User: How can a small protein grip a surface that mixes exposed aromatic rings and prolines with charged side chains? That is the problem at this site on 9364_t:CDS:1, from Paraglomus.

The target sequence: MSVGSVCPLIDDLLFIKGTPTVLGEVPQAGEKRIYVVEFWASWCWPCRESIPHLSELGEKYKNRGVTVVGVTREKDYDKVKQFVAEMGDKMSYNVAIDVNLAAREALYVPSNAPGIPKAFVLVNNVVFWHGHPVDDDIEAEIIKAIETN

The starting minibinder: MKVKNPKEAEKIMKKLYGNGKFNKEVFEEVAEEIEKLIEKGEKEIAKVLLKYAMMYVYDLGDEEVEKKLEELWKKLQ

Predicted structure:
């Protein structure tokens, strides 16, 4: 998946925290919404380090059209809910379960990701950037997305 | 697999991924090696193998693999 690829509609995520969010909507003229999508899992130790970082960025940029969504494919929903509750304010963004694997098929698989954590920056329904939420400079990419007309 | 140090562990795991998808059979071989390293007291090497295994198994979507990862992590705490 290259930068500039169109993210198809993803409207079937099961949100367990925050505001339900639809990804891949075709924008109206003049509309600009920025999405930061992270693929994670509760058993993923490296993801525990990225989570508070993305929470900080979500709070920092929420008034500039940026929405952060964490997506897991785990099947033990009670375990995931408990993990998110235990994280509390350290995981302050929107959290969903990819129950039908639509986000996986639309974003994760085409990106040829080596694993998680894996993040995407979308401008509306277009992939602006993808990479590692900690090892790469995702904040710089969010800023570029905000500033690009 | 026989791993002498953390750097070699990293190279081996990257090679395993680069040669093909990190499937369940490869995971089971890696998990067995992690357990042997723990028994030998080589926890630093075991942690590196586990780190990469956790990264690579996401796309398997296998609950047994995920449970095994958590068990190994607890042994290394």
């Amino acid at each position: 998946m290259s930068v500039g690829s169109v993210c198809p509609l993803i409207d079937d995520l099961l949100f367990i925290k925050g505001t339900p969010t639809v990804l891949g909507e075709v924008p109206q003229a003049g509309e600009k919404r920025i999405y930061v999508v992270e693929f994670w899992a509760s058993w993923c130790w490296p993801c525990r380090e990225s989570i508070p970082h993305l929470s900080e960025l979500g709070e920092k940029y929420k008034n500039r059209g940026v929405t952060v969504v964490g997506v897991t494919r785990e099947k033990d929903y009670d375990k995931v809910k408990q993990f998110v509750a235990e994280m509390g304010d350290k995981m302050s963004y929107n959290v969903a379960i990819d129950v039908n694997l639509a986000a996986r098929e639309a974003l994760y698989v085409p990106s040829n990701a080596p694993g998680i954590p894996k993040a995407f920056v979308l401008v509306n329904n277009v992939v602006f950037w993808h990479g590692h939420p900690v090892d790469d400079d995702i904040e710089a990419e969010i800023i570029k997305a905000i500033e690009t007309n | 697999m026989k791993v002498k140090n953390p750097k070699e562990a990293e190279k081996i795991m990257k090679k395993l991924y680069g040669n093909g998808k990190f499937n369940k059979e490869v995971f089971e071989e890696v998990a067995e090696e992690i357990e042997k390293l723990i028994e030998k007291g080589e926890k630093e090497i075991a942690k590196v193998l586990l780190k990469y295994a956790m990264m690579y198994v996401y796309d398997l979507g296998d609950e047994e693999v995920e449970k095994k990862l958590e068990e190994l992590w607890k042994k290394l705490q």

Expert: It has to cover the greasy patches while giving buried polar groups partners to replace water. Here it approaches mainly with helices 3 and 4. Every structure and outcome discussed is computed, not measured. Each variant is compared with the reference, the best design up to that point.

User: What does L50A+D59N do? In helix 3, L50 has no steady target contact, while D59 forms salt bridges with target R73 and R104 and lies against Y108.

Expert: Predicted binding is stronger, and this becomes the reference. A50 makes no steady contact either. N59 gives up the salt bridges but hydrogen-bonds to target Y108 and the backbone of A113 and P114, plausibly because an amide can donate as well as accept. Binder E66 now pairs with target R73, while binder L69 leaves target W43. Neither replacement can take sole credit.

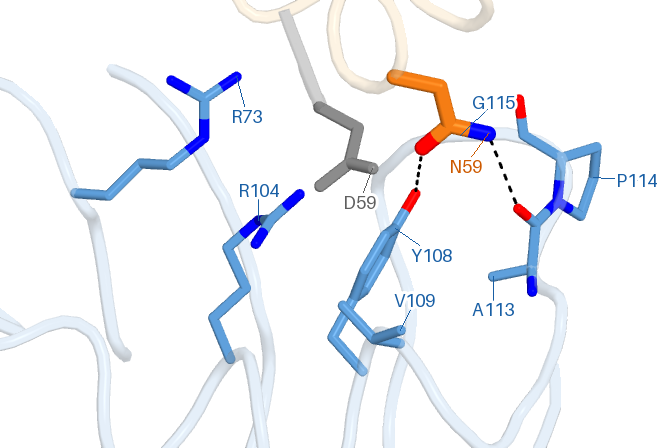
D59N beside target R73, R104, Y108, A113 and P114, with the old side chain gray, the new one orange and target residues blue. Here and below, any dashes link polar atoms that lie close in one sampled model; only those that persist from model to model count as bonds in the text.

User: And Y58L? This helix 3 tyrosine rests against target W43, R73, Y108 and I116, and hydrogen-bonds to R73.

Expert: The variant is predicted to bind far worse, with no reliable placement on the target. A branched leucine probably cannot reproduce the ring's broad, flat contact.

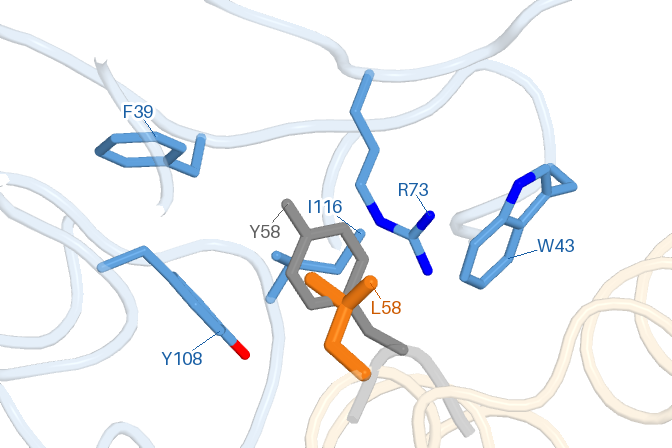
Y58L with target W43, R73, Y108 and I116.

User: Loop residue Y17 leans on target P114. What about Y17M?

Expert: Predicted binding is about the same. Methionine also rests on P114, so that contact seems not to require a ring.

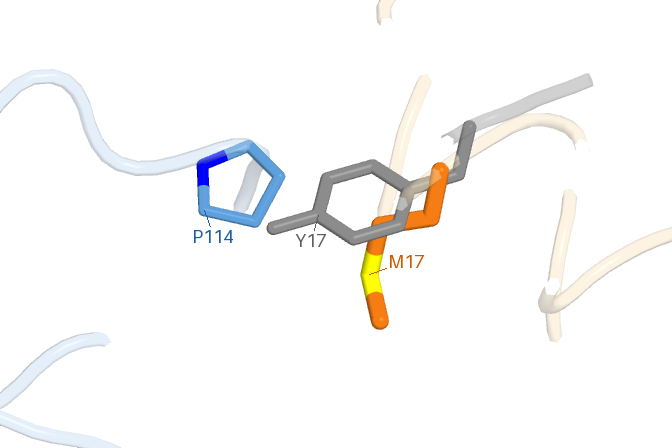
Y17M with target P114.

User: How does N59Y+E66F fare? N59 bonds to target Y108, A113 and P114; E66, in helix 4, touches target W43 and pairs with R73.

Expert: The modelled interface deteriorates sharply, and no trustworthy arrangement emerges. Bulky rings may crowd the site or leave polar groups unpartnered, but either replacement could be responsible.

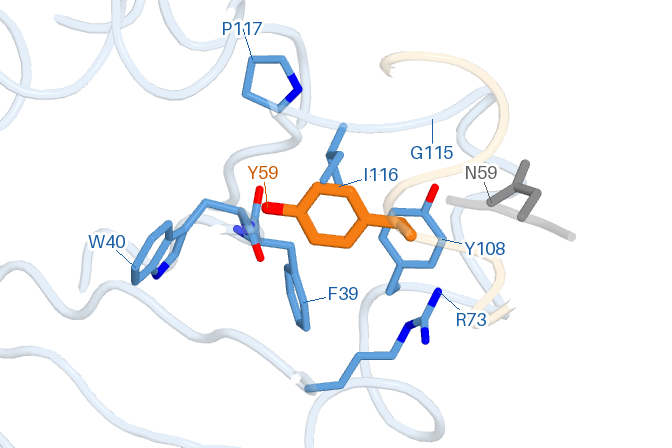
N59Y, overlaid on the earlier design's pose, near target R73, Y108, G115 and I116.

User: What about M54F+E66M? M54, in helix 3, covers target C44, W45 and P46, and E66 has its W43 and R73 contacts.

Expert: Predicted binding is much weaker, again without a dependable pose. Losing the E66 charge is common to both paired variants, though a rigid ring at 54 could also fit poorly.

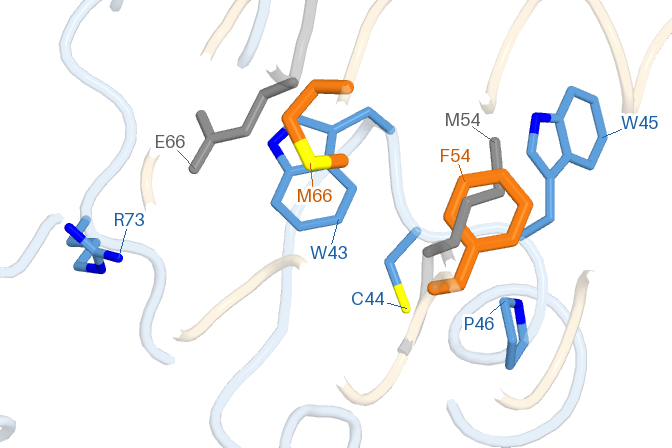
M54F+E66M with target W43, C44, W45, P46 and R73.

User: Loop residue G61 only grazes target R73. What does G61E do?

Expert: It is predicted to boost binding and joins the reference. The glutamate lies along target R73 and forms a salt bridge with R104, probably restoring the charge partner that R104 lost with binder D59.

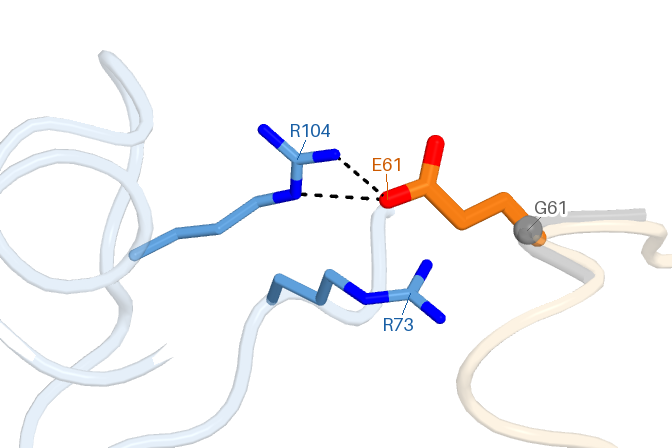
G61E with target R73 and R104.

User: What about Y58F, at the ring lying among target W43, R73, Y108 and I116?

Expert: The modelled interface is about as good, so the reference keeps tyrosine. Phenylalanine retains those contacts and the backbone hydrogen bond to R73, suggesting the hydroxyl is dispensable.

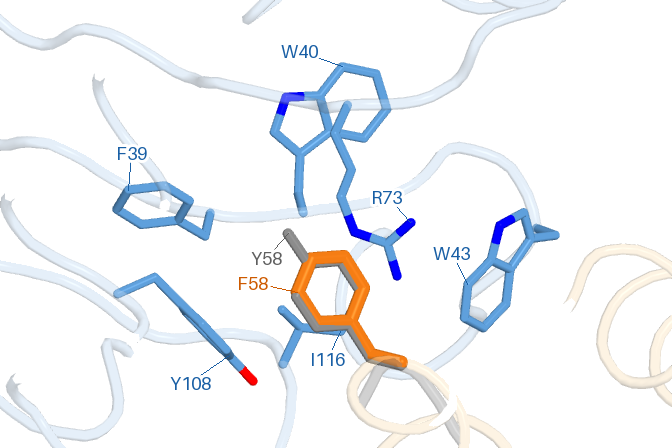
Y58F among target W43, R73, Y108 and I116.

User: V65, in helix 4, has no lasting contact with the target. And V65K?

Expert: It is predicted to bind better and is carried forward. K65 has no lasting contact either, although binder N19 gains a hydrogen bond to target N112. The contacts do not explain how lysine helps.

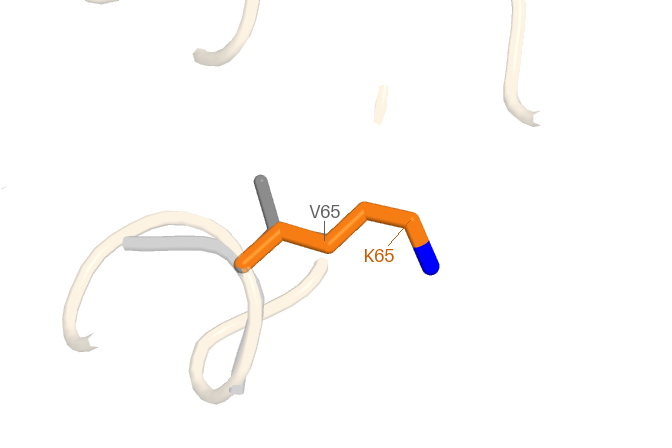
V65K, with no target residue close enough to draw.

User: K51, in helix 3, forms a salt bridge with target E49. What happens with K51R?

Expert: Predicted binding hardly changes, and lysine stays. Arginine makes the same bridge, so either positive group appears to serve.

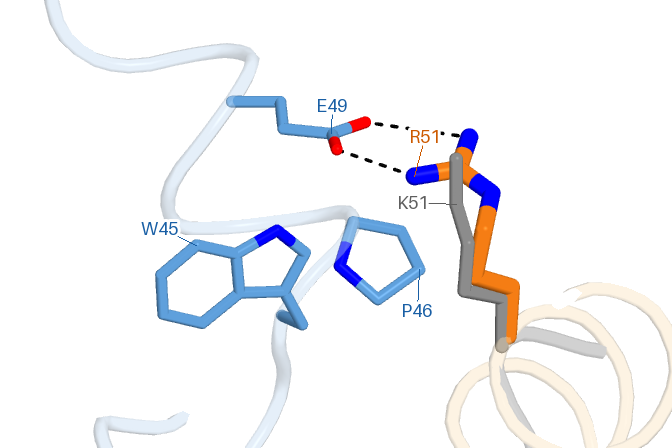
K51R with target W45, P46 and E49.

User: What if Y17R replaces the tyrosine against target P114?

Expert: The variant is predicted to bind about equally well. Arginine still lies on P114, presumably through its hydrocarbon stretch. Binder N19 loses its bond to target N112 at no evident cost.

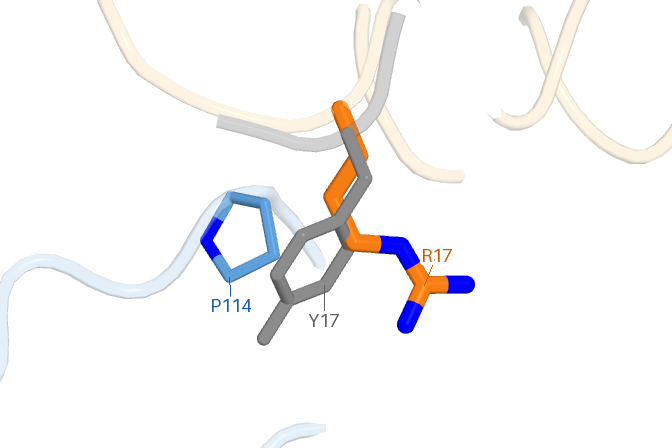
Y17R with target P114.

User: And Y58P, in place of the ring contacting target W43, R73, Y108 and I116?

Expert: It is predicted to diminish binding. Proline touches target W43 and I116, with backbone hydrogen bonds to R73 and R104, but no longer packs against R73 or Y108. Several neighboring contacts shift too. The missing aromatic face is a likely cause, though why proline fares less badly than leucine is unclear.

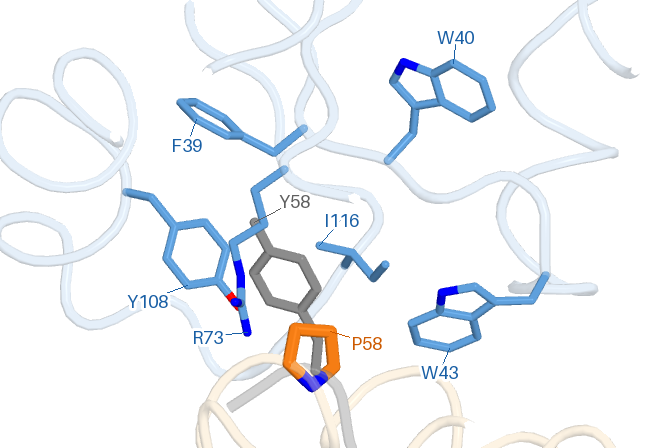
Y58P with target W43, R73, Y108 and I116.

User: M54 now spans target W43, C44, W45 and P46. What does M54N do?

Expert: Predicted binding is weaker. Asparagine hydrogen-bonds to the W45 backbone and touches P46, but covers less of the patch, and binder M55 slips from target P46 toward G115. The new bond apparently cannot repay the lost nonpolar contact.

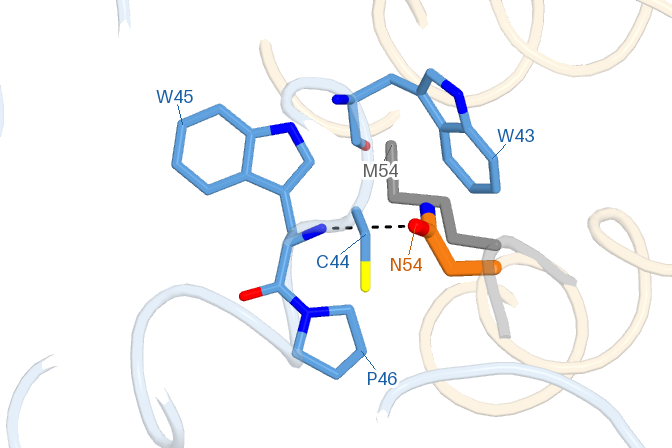
M54N with target W43, C44, W45 and P46.

User: How about Y56L+E70D? Y56, in helix 3, brushes target P114 and G115; E70, in helix 4, rests on target W43 and pairs with K79.

Expert: Together they leave predicted binding essentially unchanged, and neither is kept. L56 settles against P114 and D70 preserves the glutamate's contacts, while binder N19 releases target N112. The shorter acid seems adequate, at least in this pairing.

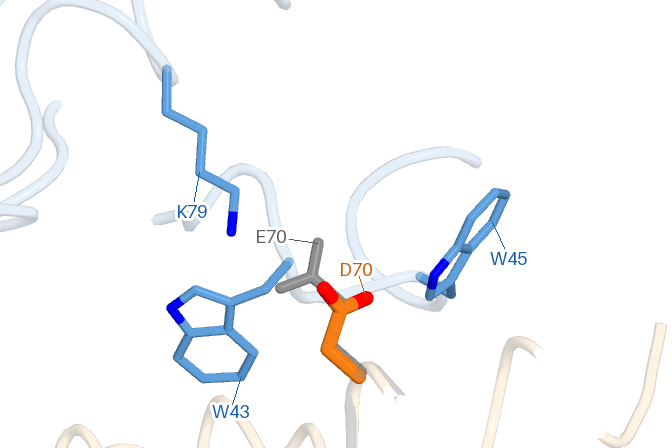
E70D with target W43, W45 and K79.

User: And E70G, at that same contact with target W43 and K79?

Expert: The modelled interface deteriorates. Glycine holds neither residue, which probably explains the decline, and its flexibility may also loosen the helix.

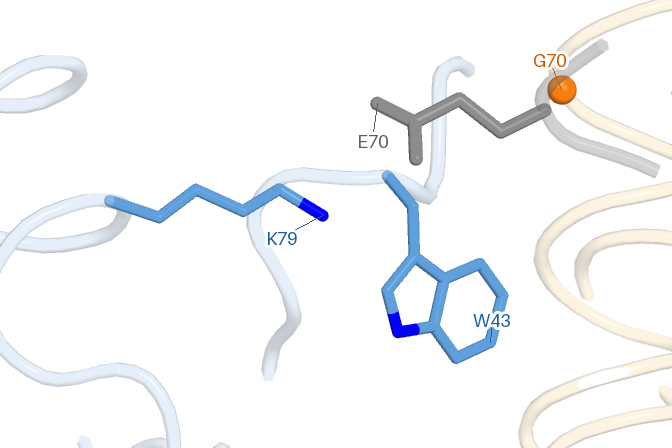
E70G with target W43 and K79.

User: What does Y17N do to the binder's contact with target P114?

Expert: Predicted binding stays roughly level. Asparagine scarcely reaches P114, and binder N19 loses its bond to target N112, so both contacts look peripheral.

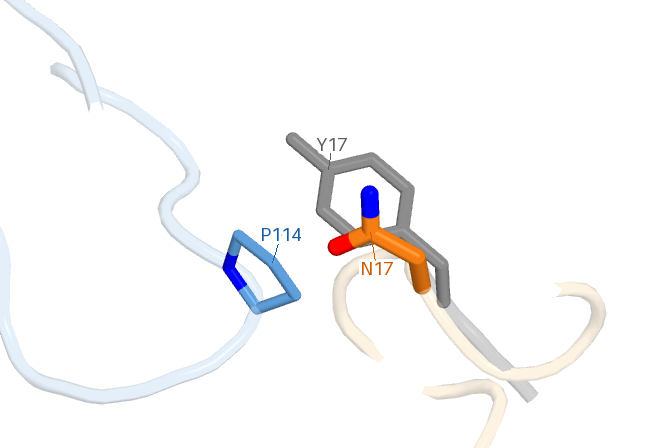
Y17N with target P114.

User: Next door, G18 just skims target P114. What about G18R?

Expert: The modelled interface comes out much the same. Arginine only brushes target D135 and D136, perhaps too loosely for the opposite charges to help. Binder Y17 and K51 gain contacts with target G115 and P46 respectively, while the bond from binder N19 disappears.

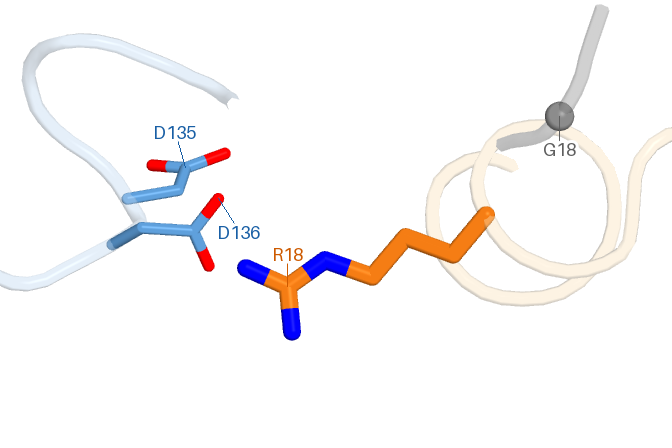
G18R near target D135 and D136, with the old binder overlaid on the new pose.

User: E66 lies on target W43 and bridges to R73. How does E66D fare?

Expert: It is predicted to bind worse. Aspartate keeps those contacts, and binder Y17 gains a bond to the target G115 backbone, but binder M54 leaves target P46 and binder N19 leaves target N112. The shorter reach may shift the binder, so charge alone seems insufficient.

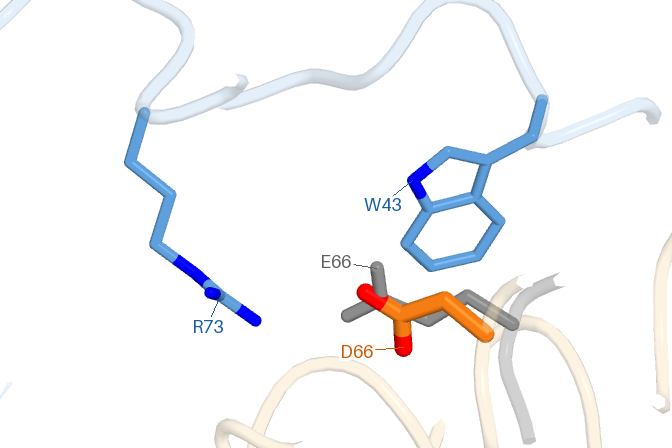
E66D with target W43 and R73.

User: Which design comes out best overall?

Expert: The one carrying L50A+D59N+G61E+V65K. It is predicted to bind far better than the starting design, with a confidently modelled interface.

Its sequence: MKVKNPKEAEKIMKKLYGNGKFNKEVFEEVAEEIEKLIEKGEKEIAKVLAKYAMMYVYNLEDEEKEKKLEELWKKLQ

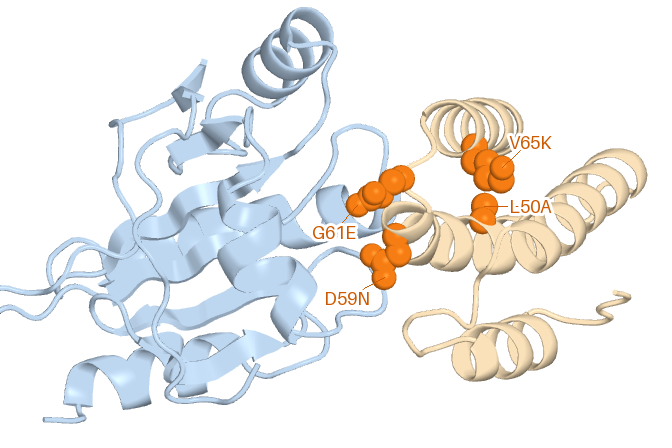
The final complex, with the target pale blue, the binder pale orange and side chains differing from the start as orange spheres.

User: So what does this target want from a binder?

Expert: The predictions favor an aromatic ring at binder position 58, tyrosine or phenylalanine, among target W43, R73, Y108 and I116, and methionine at 54 across the target's W43 to P46 stretch. Binder M55, V57 and W73 extend that nonpolar cover, though none is varied here. Asparagine at 59 suits target Y108 and the nearby backbone, with the caveat that it arrives together with A50.

Around this core, the predictions favor complementary charges: glutamate at 61 for target R104, glutamate at 66 for target R73, and an acid at 70 for target K79. Either lysine or arginine at 51 pairs with target E49. Lysine at 65 is favored for unclear reasons, while positions 17 and 18 appear tolerant.

They disfavor losing the ring at 58, a short polar residue at 54, shortening the acid at 66 and removing the side chain at 70. Combining a nonpolar residue at 66 with a ring at 54 or 59 is predicted to diminish binding severely.